# Shaping a minibinder against an archaeal TerB protein

Our target was an archaeal protein of the TerB tellurite resistance family, possibly a single domain of it. The site was a largely helical surface with a loop running across it. Every structure and change in binding here came from computation, and none from experiment.

The target: MLPDSIDLISDEQKRLYISTLIIICGADGELVREEMAALESAMGQALIHPEGRADLRQTLVNIPKLNPILDRLELTTARLALRDGFIIAACDGDYADEEISILQKIKEKAELSDEVFQQLMEWVQDGWVWHTKGRTIIDVNLLGDDKIHLDSK

The starting binder, 92 residues long: GIREEIEKELKKAKSIDDLLLVVYDVLKNTDDDEDKLYVLKQALKNSKPDYKEQTYYFLKGYFYKFFSSKYKYNPFVYIQAEFYFNKYLLLN

Co-folded model of the target and the binder:
């Protein structure tokens, strides 16, 4: 997640933001390790209280309906959830149709155009390309060598 | 001192949420950045194998918040935050 999630306003909105990301992660069935890592990092960046983390973990077991969460999102939170929802949905470089459907609903709540939606999708893809090119330039697999790569344990 | 008390409380933790509560209390009640970094490092060290993975990523989030507050948002700050997190929490 991007560092600016620190500026979320209220504890309620922080929880709704994380719940929205959980719904995106659960849209195609199974939560992959990269998505779990991103969710834990997002909770840390938001300074989610540990009791709130425990409650959000129950959300992973019984994934809530999207619409009640969208009704409670403030505009700024919806926009952050959209941007970061694209980042988390793109963990493997491809978007599932179910994830796109959810992102479209968040876009409507965020009061953003289809043009902005397309710009965000392209922006995330450009970021992935930028990271991949960086590794290619140095001819090194950094994800396979470092201690932060969980599937190597 | 505060660091001895932090270690004492971390050793009492029996779950990830107990451990993270110690971290949360230090971050909310302590203004010294070195003590904040200390509690992150010790929490990862005191995390048990069955939840060390979740602890690692949660604390990475805390560290990104701490680091980004100091260095302004830009692409290179994000890369630097990742580097310093690994350097300070895993290698020292």
């Amino acid at each position: 997640m991007l560092p600016d999630s620190i500026d979320l306003i209220s504890d309620e909105q922080k929880r709704l933001y994380i719940s929205t990301l959980i719904i995106i992660c659960g849209a195609d069935g199974e939560l992959v390790r990269e998505e779990m890592a991103a969710l834990e990092s997002a909770m840390g960046q938001a300074l989610i209280h540990p009791e709130g983390r425990a409650d959000l973990r129950q959300t992973l077991v019984n994934i809530p309906k999207l619409n009640p969460i969208l009704d409670r999102l403030e505009l700024t939170t919806a926009r952050l959830a959209l941007r970061d929802g694209f980042i988390i949905a793109a963990c493997d470089g491809d978007y599932a149709d179910e994830e796109i459907s959810i992102l479209q609903k968040i876009k409507e709540k965020a009061e953003l155009s289809d043009e902005v939606f397309q710009q965000l999708m392209e922006w995330v893809q450009d970021g992935w390309v930028w990271h991949t090119k960086g590794r290619t330039i140095i001819d090194v697999n950094l994800l396979g060598d470092d201690k932060i790569h969980l599937d190597s344990k | 001192g505060i660091r001895e008390e932090i270690e004492k409380e971390l050793k009492k933790a029996k779950s990830i949420d107990d451990l993270l509560l110690v971290v949360y209390d230090v971050l909310k009640n302590t203004d010294d950045d070195e003590d904040k970094l200390y509690v992150l490092k010790q929490a990862l060290k005191n995390s048990k194998p069955d939840y060390k993975e979740q602890t690692y990523y949660f604390l990475k989030g805390y560290f990104y918040k701490f680091f980004s507050s100091k260095y302004k948002y830009n692409p290179f700050v994000y890369i630097q935050a990742e580097f310093y997190f690994n350097k300070y929490l895993l290698l020292n």

The binder's helix 2 lay against target H49, P50 and R53, while its helix 4 ran along the target from A37 to L47. Helix 5 reached target W130 and I148. Each step edited the template, meaning the best design so far, and was judged against it.

## 1. Q54M/L90M

Against the target, Q54M/L90M made for a worse predicted binder. Binder Q54, in helix 4, had rested against target E40, while L90, in helix 5, only grazed target K147. The variant had no reliable pose, so we could not see where either methionine went.

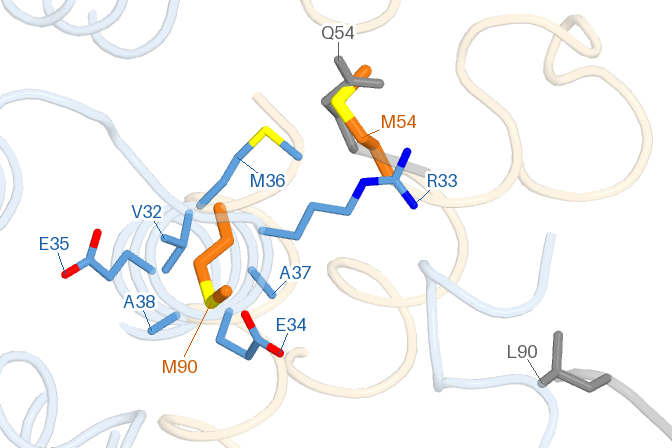
Q54M/L90M on the template's pose near target R33, M36 and A37, with old side chains gray, new ones orange and target residues blue. Dashes in these pictures mark polar contacts in a single prediction; the text goes by what most predictions agree on, which may be fewer bonds.

## 2. L21A/F58L

L21A/F58L was likely a setback for binding. Binder L21 had covered target P50, and F58 had lain across target M43, G44 and R53. Both edits shrank a nonpolar side chain, perhaps leaving too little surface to bury, and no convincing complex emerged.

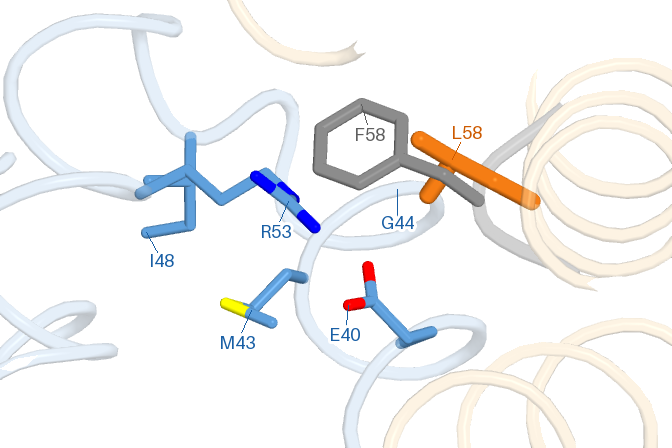
F58L on the template's pose, beside target M43, G44 and R53.

## 3. I16F/Y62K

With I16F/Y62K present, the binder's hold was predicted to loosen. Binder I16 had leaned on target R53, and Y62 on target G44 and L47. The placement became uncertain. A charged lysine may have been a poor substitute for a ring against leucine, though the bulkier F16 could also have contributed.

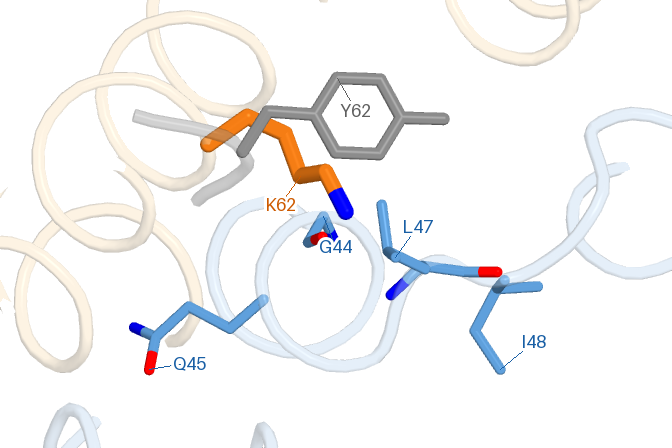
Y62K overlaid on the template, with target G44, L47 and I48.

## 4. D17M/Q54A

The computed outcome of D17M/Q54A was a loss of engagement. Binder D17 had formed a salt bridge with target R53, which methionine cannot make, and alanine shortened the side chain facing target E40. Either change might explain why the model found no settled pose.

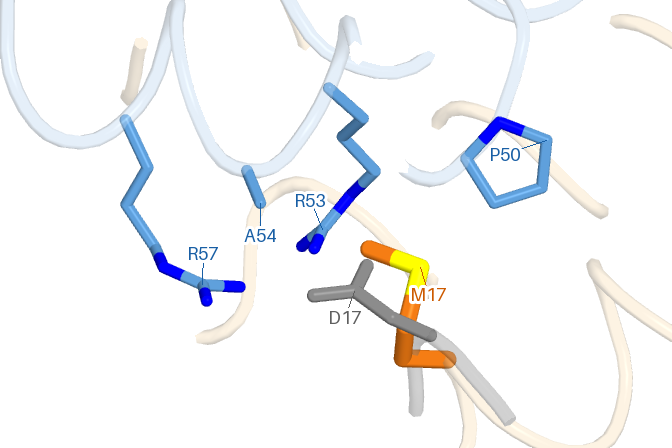
D17M on the template's pose, near target P50, R53 and R57.

## 5. Y24Q/Y56I/I79M

After Y24Q/Y56I/I79M, the binder likely bound more loosely. Its Y24 had met target H49 and P50, its Y56 target I148, and its I79 target W130. Two aromatic rings went at once, but with three edits and no trustworthy pose, we could not divide the blame.

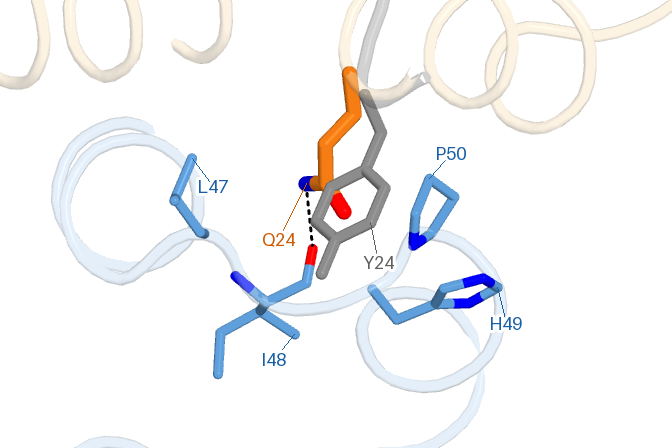
Y24Q beside target L47, H49 and P50.

## 6. Q54E/F58H

For the binder carrying Q54E/F58H, predicted association was disfavored relative to the template. The complex was left unresolved. Glutamate put a negative charge where binder Q54 had touched the acidic target E40, and histidine made the ring over target M43 and G44 more polar. Both were plausible liabilities.

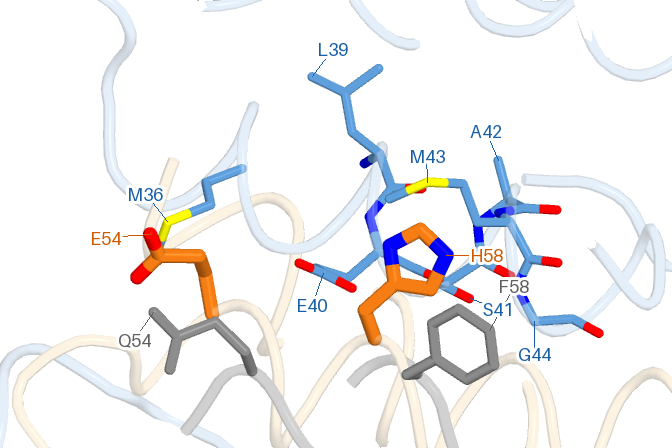
Q54E/F58H superposed on the template, with target E40, M43 and G44.

## 7. F58Y/K65M

F58Y/K65M made for a weaker binder in the prediction, with no dependable placement. Binder F58 gained a hydroxyl that may have fitted poorly near target M43 and G44. Binder K65, which had lain along target Q45 and L47, lost its charge at the same time.

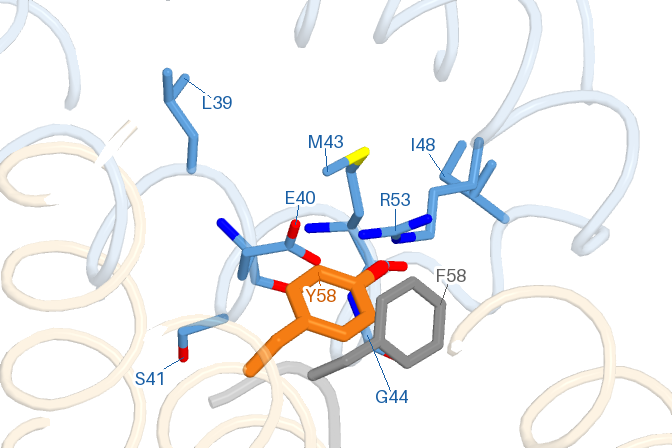
F58Y on the template's pose, among target E40, M43, G44 and R53.

## 8. K60N/Y64F

K60N/Y64F was likely a large improvement in binding, and both edits entered the template. In helix 4, binder K60 had made no lasting contact, and N60 just brushed target S41. Binder Y64 had touched target Q45, whereas F64 touched both Q45 and P3. A nonpolar ring suits proline, though neither edit was tested alone.

Elsewhere, binder Y24 picked up target L47, while binder I16, Y56 and I79 let go of target R53, I148 and W130, respectively. Those contacts were apparently dispensable in this design.

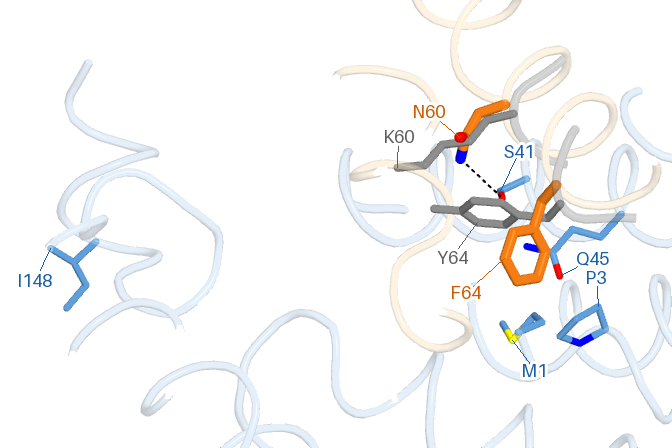
K60N/Y64F with target P3, S41 and Q45.

## 9. Y62L/F76M

Once Y62L/F76M was present, the modelled hold loosened sharply and the pose became unreliable. In the new template, binder Y62 lay on target G44 and L47 and hydrogen bonded to the backbone of target I48, a bond leucine's side chain cannot make. Binder F76, in helix 5, also gave up the ring that had met target W130.

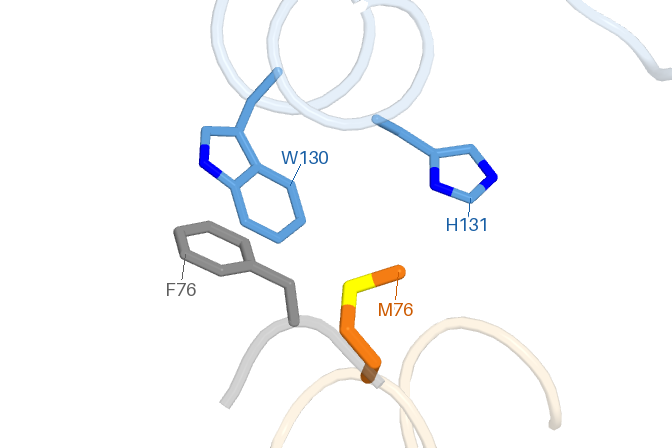
F76M overlaid on the template, beside target W130 and H131.

## 10. L21Y/N74G

The predicted outcome of L21Y/N74G was a loss of engagement. Yet binder Y21 kept the leucine's contact with target P50, added H49 and E51, and hydrogen bonded to E51. Binder position 74, in a loop, had no stable target contact before or after. The contacts did not explain the loss, a reminder that touching more need not help.

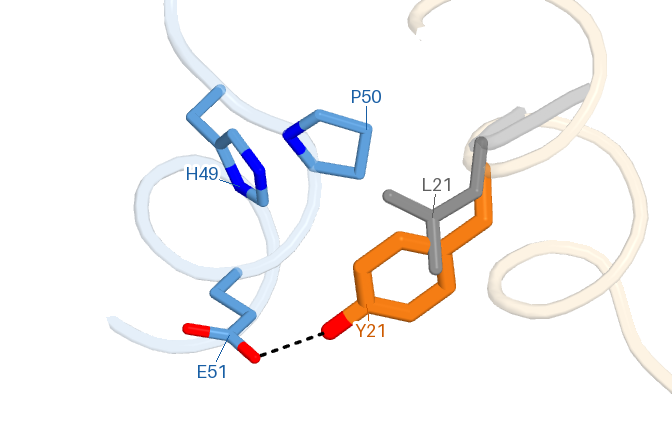
L21Y with target H49, P50 and E51.

## 11. D17F/F64H

After D17F/F64H, the binder likely bound far more loosely, and it could not be placed with confidence. Removing binder D17 again took away the charge that paired with target R53, a plausible cause. However, the binder's ring against target P3 and Q45 changed too.

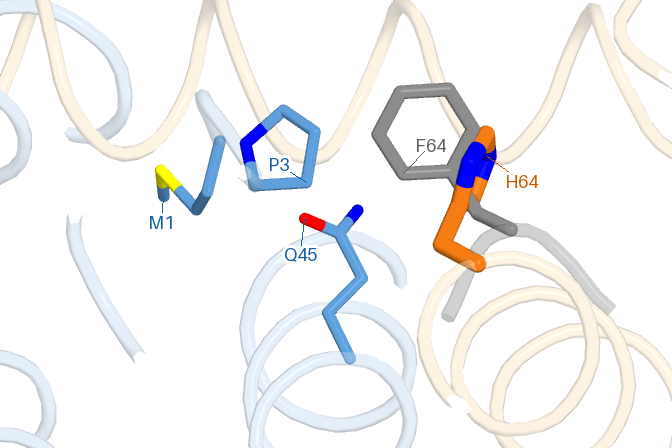
F64H on the template's pose, near target M1, P3 and Q45.

## 12. Y24L/F58L/F64Y

With Y24L/F58L/F64Y, computed association was strongly disfavored relative to the template. Binder Y24 had spanned target L47, H49 and P50, and F58 had spanned target E40, M43, G44 and R53. Leucines may have been too small to cover those patches. Binder position 64, by target P3 and Q45, also reverted to tyrosine, and no clear pose remained.

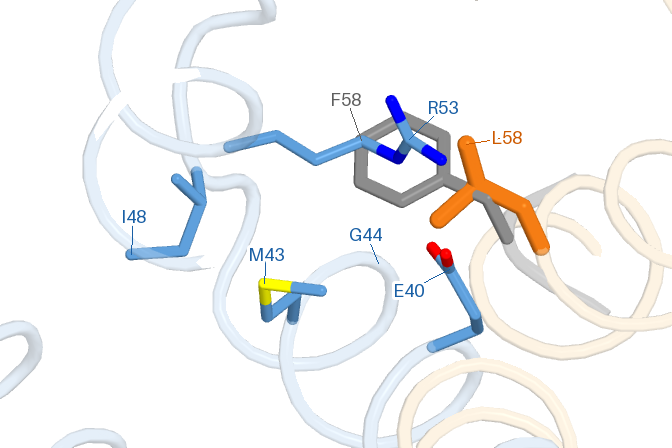
F58L superposed on the template, with target E40, M43, G44 and R53.

## 13. G61T/I79M

G61T/I79M made for a much worse predicted binder, whose position on the target was uncertain. Binder G61 had skimmed target S41, G44 and Q45, while I79 had no persistent contact. A branched threonine might have crowded the place where the helices approached each other, although the methionine could not be ruled out.

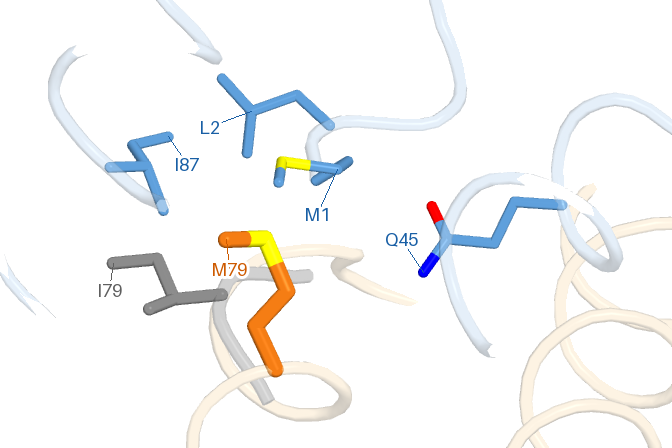
I79M on the template's pose, with target M1, L2, Q45 and I87.

## 14. Q54E/F76Y

Q54E/F76Y was likely a major setback for binding, leaving no credible pose. In this template, binder Q54 hydrogen bonded to target R53. Glutamate might have paired with that arginine, but target E40 was nearby and could have repelled it. Meanwhile, binder F76 acquired a hydroxyl beside target W130.

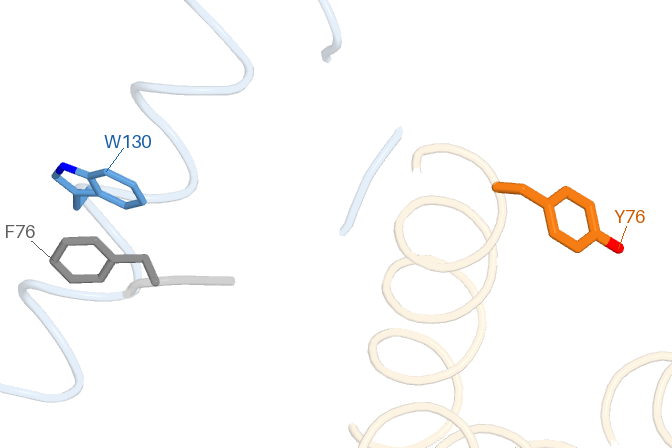
F76Y overlaid on the template, next to target W130.

## 15. L21V/Q54N/F64K

With L21V/Q54N/F64K, the binder's hold was expected to stay about the same, and the template was kept. Binder V21 still covered target P50. Binder N54 rested on target E40 instead of hydrogen bonding to R53, and K64 kept target Q45 but lost P3. In this combination, then, neither that hydrogen bond nor a ring at position 64 seemed essential.

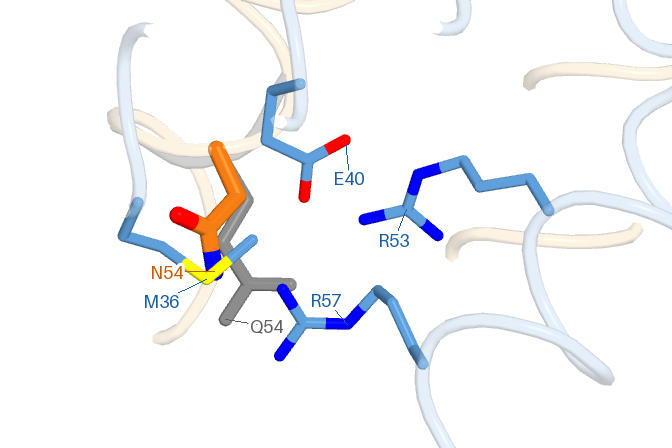
Q54N with target M36, E40, R53 and R57.

## 16. Y57H/S68M/I79E

The predicted outcome of Y57H/S68M/I79E was a large improvement in engagement, and all three edits were kept. Binder H57 retained the tyrosine's contact with target A37 and added E40, an acid that could suit histidine's polar ring. Binder S68 and I79 had lacked steady partners. Now the longer M68 reached target P3 and D4, and E79 hydrogen bonded to target H131.

The pose also shifted. Binder I16 regained target R53, and binder L27 and K28 closed on target L47. Binder Y62 lost target G44 and its bond to the I48 backbone, while F64 lost target Q45. With so much moving, no single edit could take the credit.

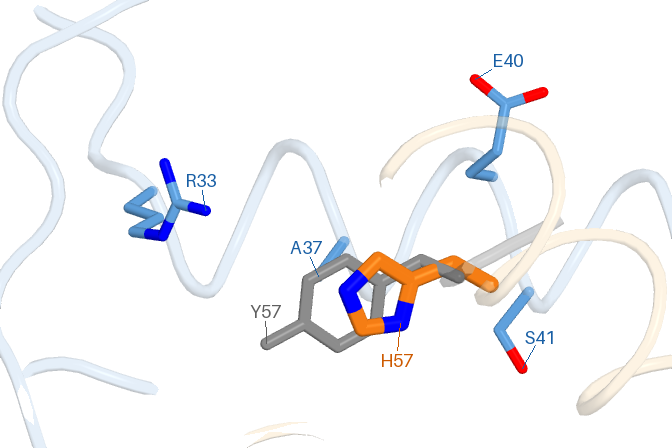
Y57H with target R33, A37, E40 and S41.

## What the target wanted

The best design carried Y57H/K60N/Y64F/S68M/I79E. It was predicted to bind far better than the start, with a confidently modelled interface.

Its sequence: GIREEIEKELKKAKSIDDLLLVVYDVLKNTDDDEDKLYVLKQALKNSKPDYKEQTYHFLNGYFFKFFMSKYKYNPFVYEQAEFYFNKYLLLN

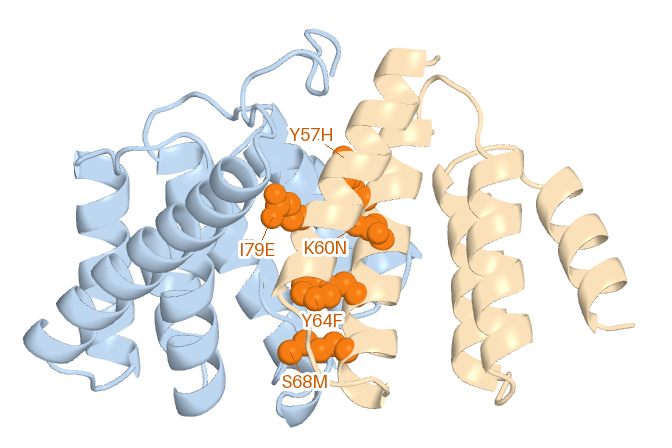
The final complex, with the target pale blue, the binder pale orange and side chains changed from the start as orange spheres.

Because the edits came in groups, the preferences at individual positions remained inferences. At the center, the predictions favored nonpolar cover for target M43, G44, L47 and P50, supplied by binder L20, L21, Y24, L27, F58 and Y62. They favored keeping the rings at binder positions 24, 58 and 62, and a modest aliphatic side chain at 21. Target R53 was served by the acidic binder D17 and a neutral amide at binder position 54.

Around that center, the favored design set binder F64 and M68 against target P3, binder F76 against target W130, and binder H57 against target A37 and E40. Binder E53, K65 and E79 supplied polar partners for target R33, D7 and H131, respectively.

The predictions argued against variants that replaced binder F58 or F76, removed the charge of D17, put an acid at position 54 or enlarged G61. Overall, they favored preserving the central packing and its salt bridge while adding well-matched contacts at the edges.